# Nanobody design against a viral head decoration protein

The target was the head decoration protein (Viral protein.5A).

Target sequence: MALYEKVTLDSNGLIGGPEIALLTKNVELTAAKEMKRGTLLTTTSGKVAATAKAGVADCILAEDTDSKAKVATVYISGRFNREKLIVAAGDTVDAHEEELRDKNIYLTKLK

Starting nanobody, numbered sequentially along the chain: EVQLVESGGGLVQPGGSLRLSCAASGFTLSEYSMSWVRQAPGKGLEWIGRIGFSGSTNYNPSLKSLVTISRDNSKNTLYLQMNSLRAEDTATYYCARNDPGSFDDDDVDFDYWGQGTTVTVSS

Predicted structure:
Amino acid sequence: MALYEKVTLDSNGLIGGPEIALLTKNVELTAAKEMKRGTLLTTTSGKVAATAKAGVADCILAEDTDSKAKVATVYISGRFNREKLIVAAGDTVDAHEEELRDKNIYLTKLK
Amino acid sequence: EVQLVESGGGLVQPGGSLRLSCAASGFTLSEYSMSWVRQAPGKGLEWIGRIGFSGSTNYNPSLKSLVTISRDNSKNTLYLQMNSLRAEDTATYYCARNDPGSFDDDDVDFDYWGQGTTVTVSS
Repeated sequence: MALYEKVTLDSNGLIGGPEIALLTKNVELTAAKEMKRGTLLTTTSGKVAATAKAGVADCILAEDTDSKAKVATVYISGRFNREKLIVAAGDTVDAHEEELRDKNIYLTKLK
Repeated sequence: EVQLVESGGGLVQPGGSLRLSCAASGFTLSEYSMSWVRQAPGKGLEWIGRIGFSGSTNYNPSLKSLVTISRDNSKNTLYLQMNSLRAEDTATYYCARNDPGSFDDDDVDFDYWGQGTTVTVSS
């Protein structure tokens, strides 16, 4: 039995390995904003926005959004290279590692 | 290594027009949000506007009618078109790459700057 499946290759090196299942969902954006794949996101009242400095990240943007996007695809679990994650200016990825781990999102180094 | 090099500055008469260029190297310009910023002699920095990686633009409301930001991705070059120039537009003009984590217009940070090109508006 053969299943056709669209496979998205990790062209930018965000995916850190297969050890944790890559699970996604589609979510509403709090506001239409340009954001790059790998941006840390925070869910508030069922919608997501980029994680503010001192905010609590709970998912990762899976695909770029443009200035008109109302819905985004996000990773809710997986293993990701910390060097490819995007945080608010003046923030650090390391500050969010524990909260992401609580959501089955694990960080590793790009190799 | 990331470099931004502005050009096209010079002397222009009031009411004139000028187009500034910013040649980018070391990165793909269309993958980043890019801004123009200016500094008049003895003054602070003034943000002019930006072009997002999707191509959308956003401008300082006080300058919106006078400027247009565009880019040519095949040349990796950012442009600033300025029209109806006034003596108060005399400044050094910089292009700058927006920090990818700078999501708000009011909280704009830049990780790389050009060296600037000087525009003098004088009769």

All structures and binding outcomes here were computed, and none was checked by experiment.

## CDR2 and the aromatic residue at 103

The first design put lysine in place of Ser54 and histidine in place of Gly55 in CDR2, plus tyrosine in place of Phe103 in CDR3. It ranked better than the start and became the reference, the design on which further edits were made and judged.

Lys54 kept serine's backbone hydrogen bond to target Glu34 and reached along an acidic loop to form a salt bridge with target Asp64. The backbones of binder His55 and Ser56 also bonded to Glu34. Tyr103 still lay against target Met35, Thr39 and Ala50, but its hydroxyl added hydrogen bonds to Thr39 and the backbone of target Lys36. Binder Gly101 lost its bond to target Ala89. No single edit could be credited with the net gain.

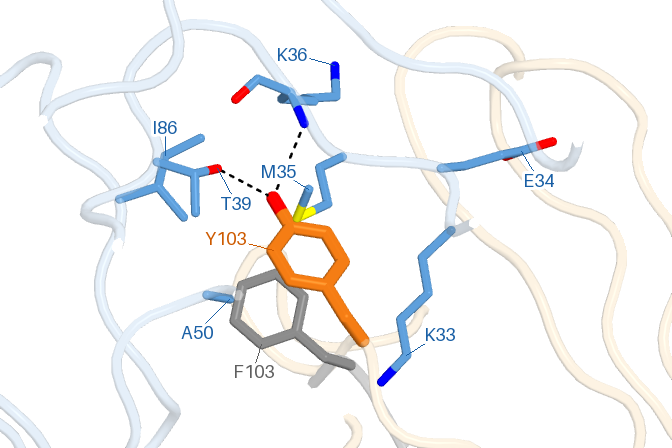
Tyrosine (orange) in place of Phe103 (gray), with target residues including Met35, Lys36, Thr39 and Ala50 in blue. Dashes in these pictures mark polar contacts in a single prediction; only those that persist from model to model count as bonds in the text.

With threonine in place of Lys54, the modelled interaction got weaker. Threonine hydrogen-bonded to target Glu34, but the Asp64 salt bridge disappeared, as did the backbone bonds from binder His55 and Ser56. A long, positive side chain probably suited this acidic patch and helped position its neighbours.

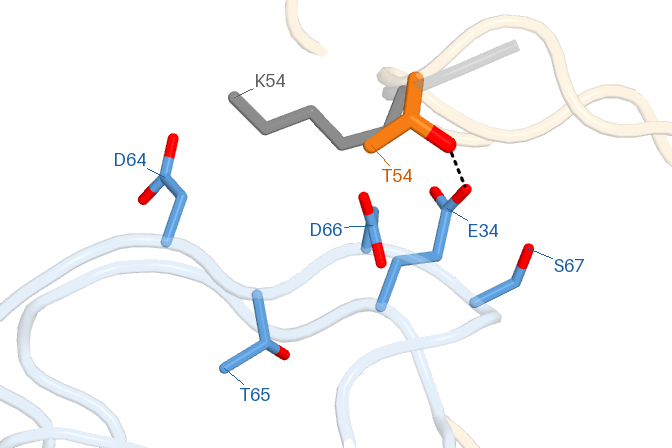
Threonine in place of Lys54, beside target Glu34, Asp64 and Asp66.

## Along CDR3

Arginine in place of Asp99, together with tyrosine in place of Pro100, was predicted to improve binding, and both were carried forward. Asp99 had simply rested against target Ala89, whereas arginine also bonded to the backbone of target Val87. Proline had only grazed target Ile86, while the larger tyrosine ring lay against both Ile86 and Lys36. Binder Tyr103 gained a bond to the backbone of target Thr51. The Lys54 salt bridge was lost, suggesting that it was dispensable.

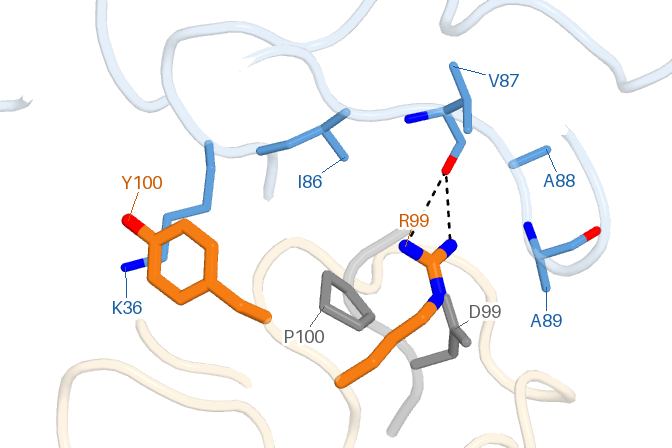
Arginine in place of Asp99 and tyrosine in place of Pro100, near target Lys36, Ile86, Val87 and Ala89.

A design with histidine in place of Val108 scored above the reference and replaced it. Neither side chain made lasting contact with the target. Binder Tyr103 gained contact with target Met35 and lost it with Ile86, so the effect may have been indirect, but the contacts did not clearly explain it.

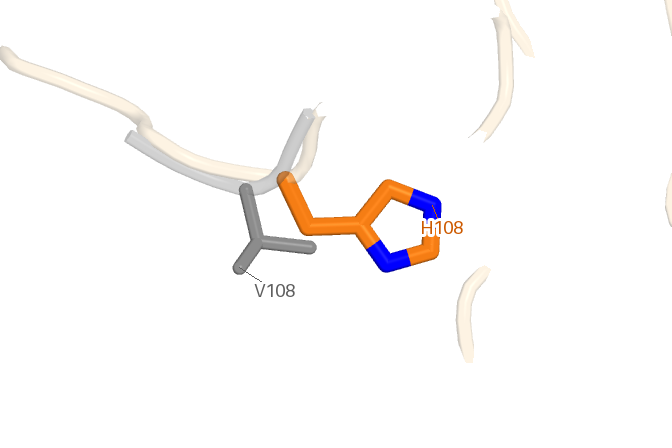
Histidine in place of Val108, with no target residue near enough to show.

Next came phenylalanine in place of Tyr103, threonine in place of Asp104 and glutamine in place of Asp107. This design ranked far worse, and no reliable complex could be modelled. In the reference, Tyr103 bonded to the backbone at target Thr51 and Ala88, Asp104 formed a salt bridge with target Lys33, and Asp107 touched target Ala89. Removing the hydroxyl and both charges plausibly cost too much polar support.

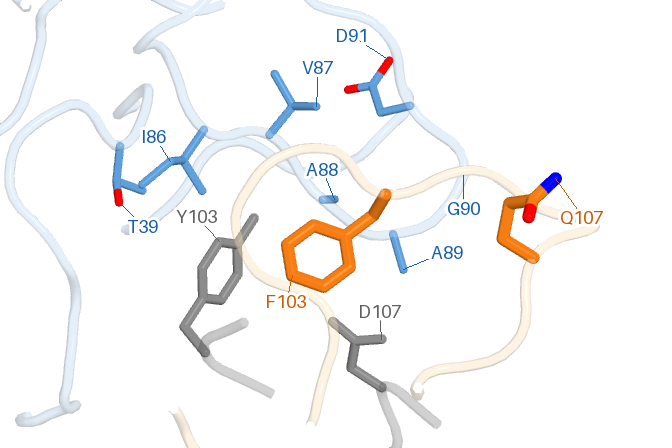
Phenylalanine in place of Tyr103 and glutamine in place of Asp107, overlaid on the earlier pose near target Thr39, Ala88 and Ala89.

## The Glu34 and Val87 patches of the target

Serine in place of Lys54 and proline in place of Arg99 sharply decreased predicted affinity. Serine found hydrogen bonds to target Glu34 and Ser67, but binder His55 and Ser56 lost their backbone bonds to Glu34. Proline, which has no hydrogen-bond donor, could not reproduce arginine's link to target Val87.

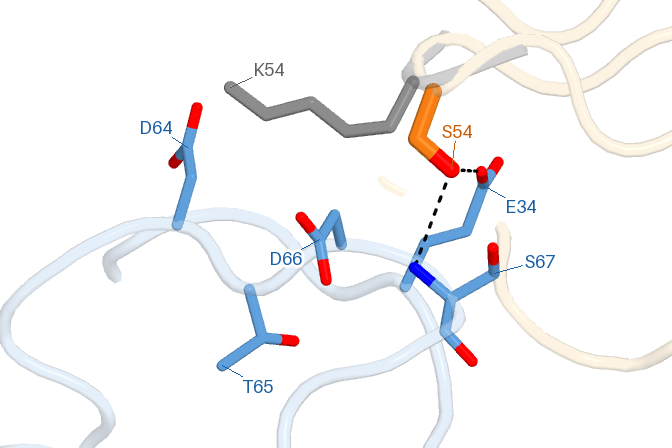
Serine in place of Lys54, beside target Glu34, Asp66 and Ser67.

Another design combined threonine in place of Lys54, glycine in place of His55 and asparagine in place of Asp104, and scored far below the reference. Binder positions 55 and 56 stopped bonding to target Glu34, and the neutral asparagine gave up the salt bridge with target Lys33. Both loops lost contacts, so the cost could not be pinned on one edit.

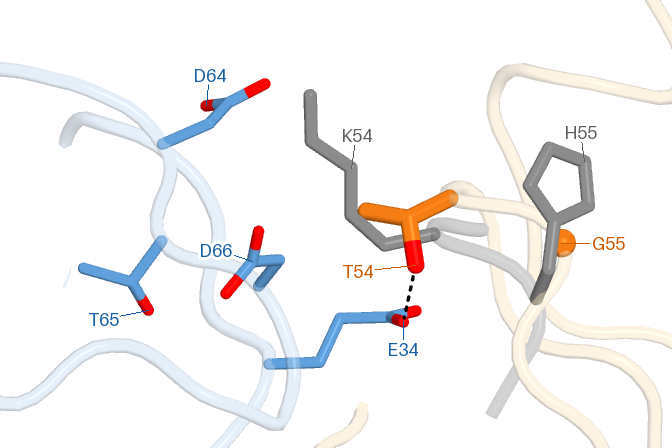
Threonine in place of Lys54 and glycine in place of His55, near target Glu34, Asp64 and Asp66.

Histidine in place of Arg99, on its own, was predicted to impair binding. The shorter side chain only brushed target Val87 and Ala89, without arginine's hydrogen bond. The salt bridge from binder Asp104 to target Lys33 also went, hinting that position 99 influenced the wider loop.

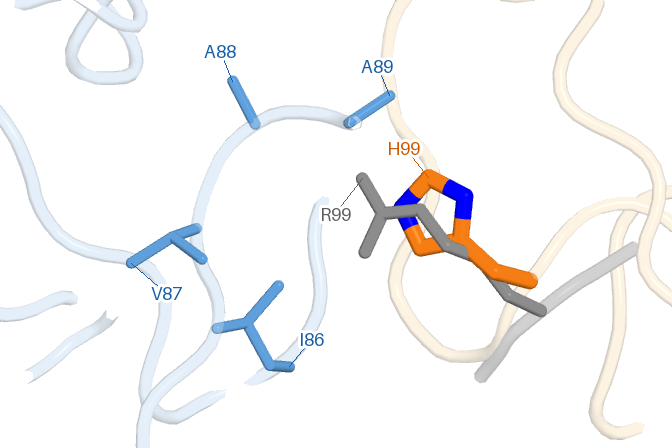
Histidine in place of Arg99, beside target Val87 and Ala89.

The modelled interaction got much weaker with methionine in place of Tyr100 and aspartate in place of Gly101. Methionine kept contact with target Lys36 but not Ile86. Aspartate brought a charge close to the target's nonpolar Ile86 and Val87 while hardly engaging them, which was probably unfavorable. Binder Arg99 lost its bond to Val87, and the return of the Lys54 salt bridge did not compensate.

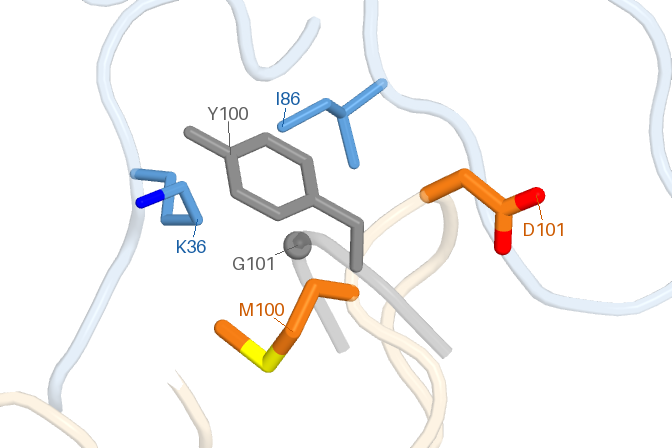
Methionine in place of Tyr100 and aspartate in place of Gly101, near target Lys36 and Ile86.

Threonine in place of Arg99 ranked worse than the reference. It made no stable target contact, and binder Asp104 again parted from target Lys33. Threonine can donate a hydrogen bond, so what it lacked was probably the reach to target Val87.

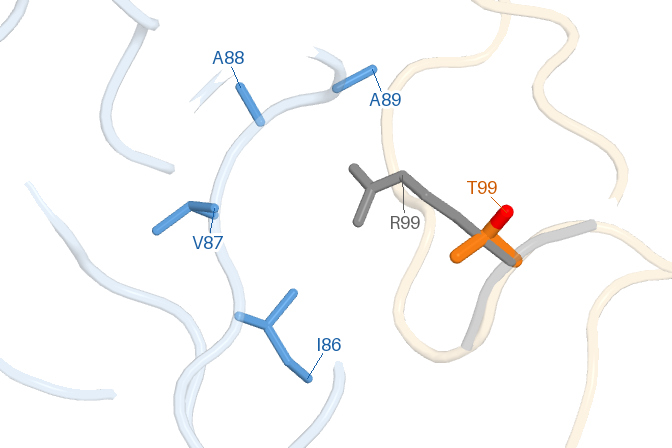
Threonine in place of Arg99, with target Ile86 through Ala89.

Serine in place of Lys54, serine in place of Arg99 and leucine in place of Tyr100 together lowered predicted affinity greatly. The His55 and Ser56 backbone bonds to target Glu34 vanished, along with the bond to target Val87. Leucine touched target Ile86 but not Lys36, the reverse of methionine, so only tyrosine had spanned both.

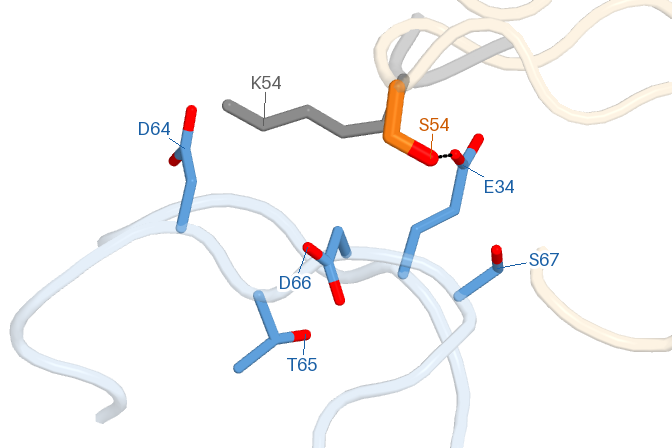
Serine in place of Lys54, near target Glu34, Asp64 and Asp66.

## Aromatic contacts and their polar neighbours

A design with tyrosine in place of Phe53, isoleucine in place of Gly101 and alanine in place of Tyr103 scored far below the reference and gave no trustworthy pose. Phe53 had nestled against target Glu34, Met35, Lys36 and Asp64. Alanine removed the ring that had lain among target Met35, Thr39, Ala50 and Val87. That was a likely cause, though extra bulk at binder positions 53 or 101 may also have mattered.

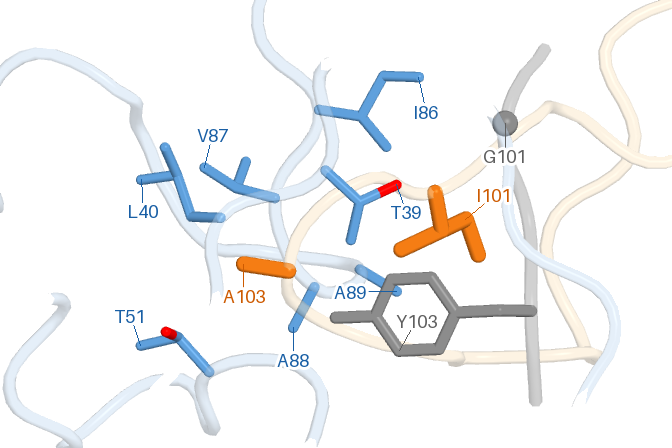
Alanine in place of Tyr103 and isoleucine in place of Gly101, overlaid on the earlier pose near target Thr39, Thr51, Ile86 and Val87.

Aspartate in place of both Glu31, in CDR1, and Ser56 was predicted to impair binding severely. The nanobody could not be placed with confidence. Glu31 had bonded through its backbone to target Lys36, and Ser56 through both backbone and side chain to target Glu34. A carboxylate at 56 may have repelled Glu34, but that edit was not tested alone.

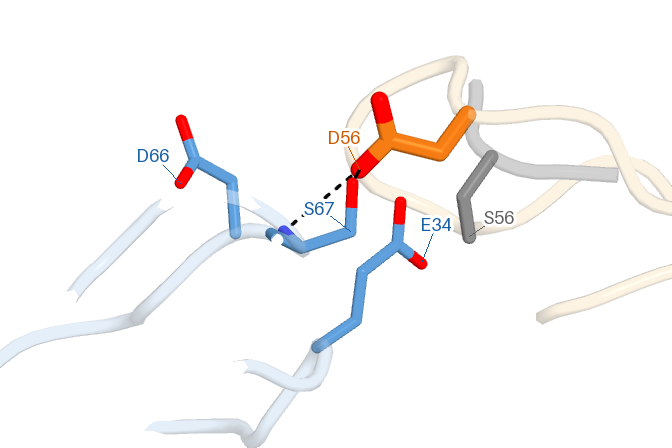
Aspartate in place of Ser56, near target Glu34, Asp66 and Ser67.

Phenylalanine in place of Asp107 made the modelled interaction much weaker. Aspartate's contact with target Ala89 was lost, and the ring found no steady partner. Binder Tyr103 also lost touch with target Lys33 and Met35, and Phe53 with target Asp64. The small acidic residue may have helped shape CDR3, since its direct contact seemed too modest to explain the drop.

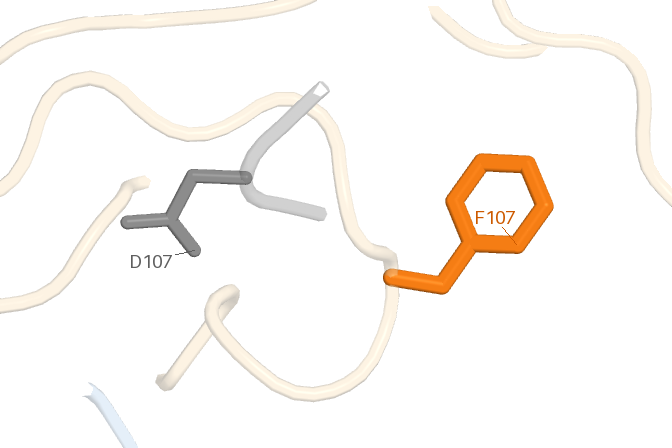
Phenylalanine in place of Asp107, with the old binder overlaid on the new pose and no target residue close enough to show.

With arginine in place of Phe53 and threonine in place of Lys54, the design ranked far worse and had no dependable pose. Threonine had already been unfavorable alone. Arginine may have added to the cost by putting a positive charge where a ring had met target Met35 and Lys36.

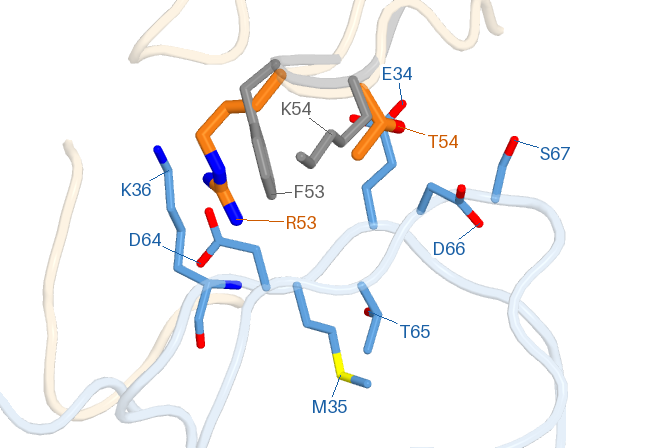
Arginine in place of Phe53 and threonine in place of Lys54, overlaid on the earlier pose near target Glu34, Met35, Lys36 and Asp64.

Serine in place of Lys54 and phenylalanine in place of Tyr103, both returns to starting residues, decreased predicted affinity steeply. Phenylalanine still met target Met35, Thr39 and Ala50, but lacked the hydroxyl that had bonded to Thr51 and Ala88. Binder His55 and Ser56 again lost their backbone bonds to target Glu34, so either edit could have contributed.

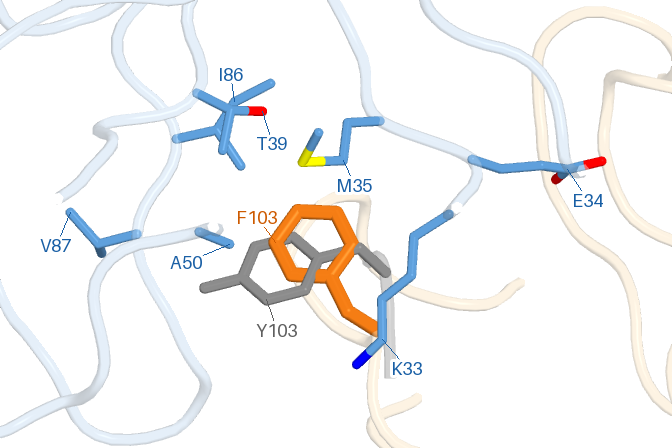
Phenylalanine in place of Tyr103, among target Met35, Thr39, Ala50 and Val87.

Valine in place of Arg99, with asparagine in place of Asp107, scored far below the reference. Valine's nonpolar side chain could not bond to target Val87, and asparagine only skimmed target Ala89. Binder Tyr103 and Asp104 both lost contact with target Lys33, suggesting a broader disturbance of CDR3.

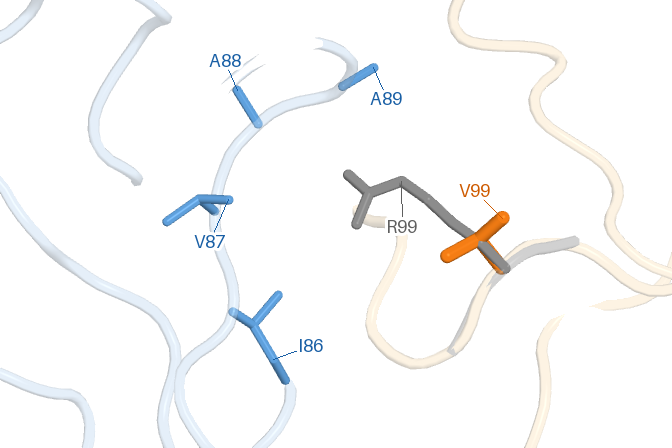
Valine in place of Arg99, with target Ile86 through Ala89.

## The whole interface

The best design was the fourth, which ranked far better than the start and had a confidently predicted interface. It carried Lys54, His55, Arg99, Tyr100, Tyr103 and His108.

Final sequence: EVQLVESGGGLVQPGGSLRLSCAASGFTLSEYSMSWVRQAPGKGLEWIGRIGFKHSTNYNPSLKSLVTISRDNSKNTLYLQMNSLRAEDTATYYCARNRYGSYDDDDHDFDYWGQGTTVTVSS

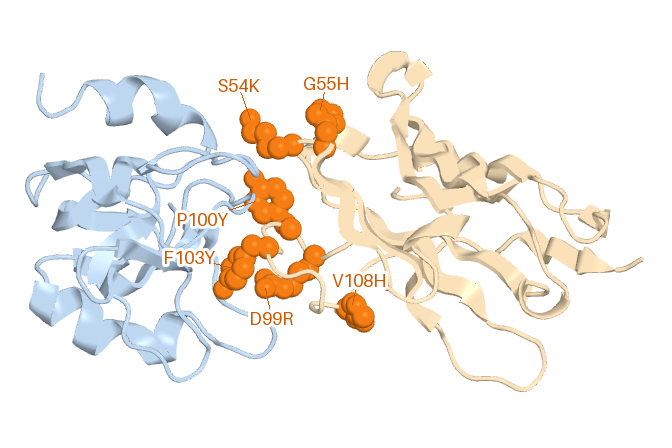
The final complex, with the target pale blue, the binder pale orange and side chains changed from the start as orange spheres.

In CDR2, the predictions favored a backbone that hydrogen-bonded to target Glu34 from positions 53 to 56. That arrangement came with an aromatic Phe53, a long, positive Lys54, histidine at 55 and a small hydroxyl side chain at 56.

In CDR3, they favored a long donor at 99 to reach target Val87 and an aromatic at 100 spanning target Lys36 and Ile86. They also favored tyrosine at 103, which combined ring contacts with bonds to the target backbone, and aspartates at 104, facing target Lys33, and at 107. His108 helped for unclear reasons.

Single edits argued most directly against threonine at 54, shorter side chains at 99 and phenylalanine at 107. Combined edits suggested, less certainly, avoiding acids at 56 or 101, arginine at 53, a neutral residue at 104, and loss of the Tyr103 ring or hydroxyl.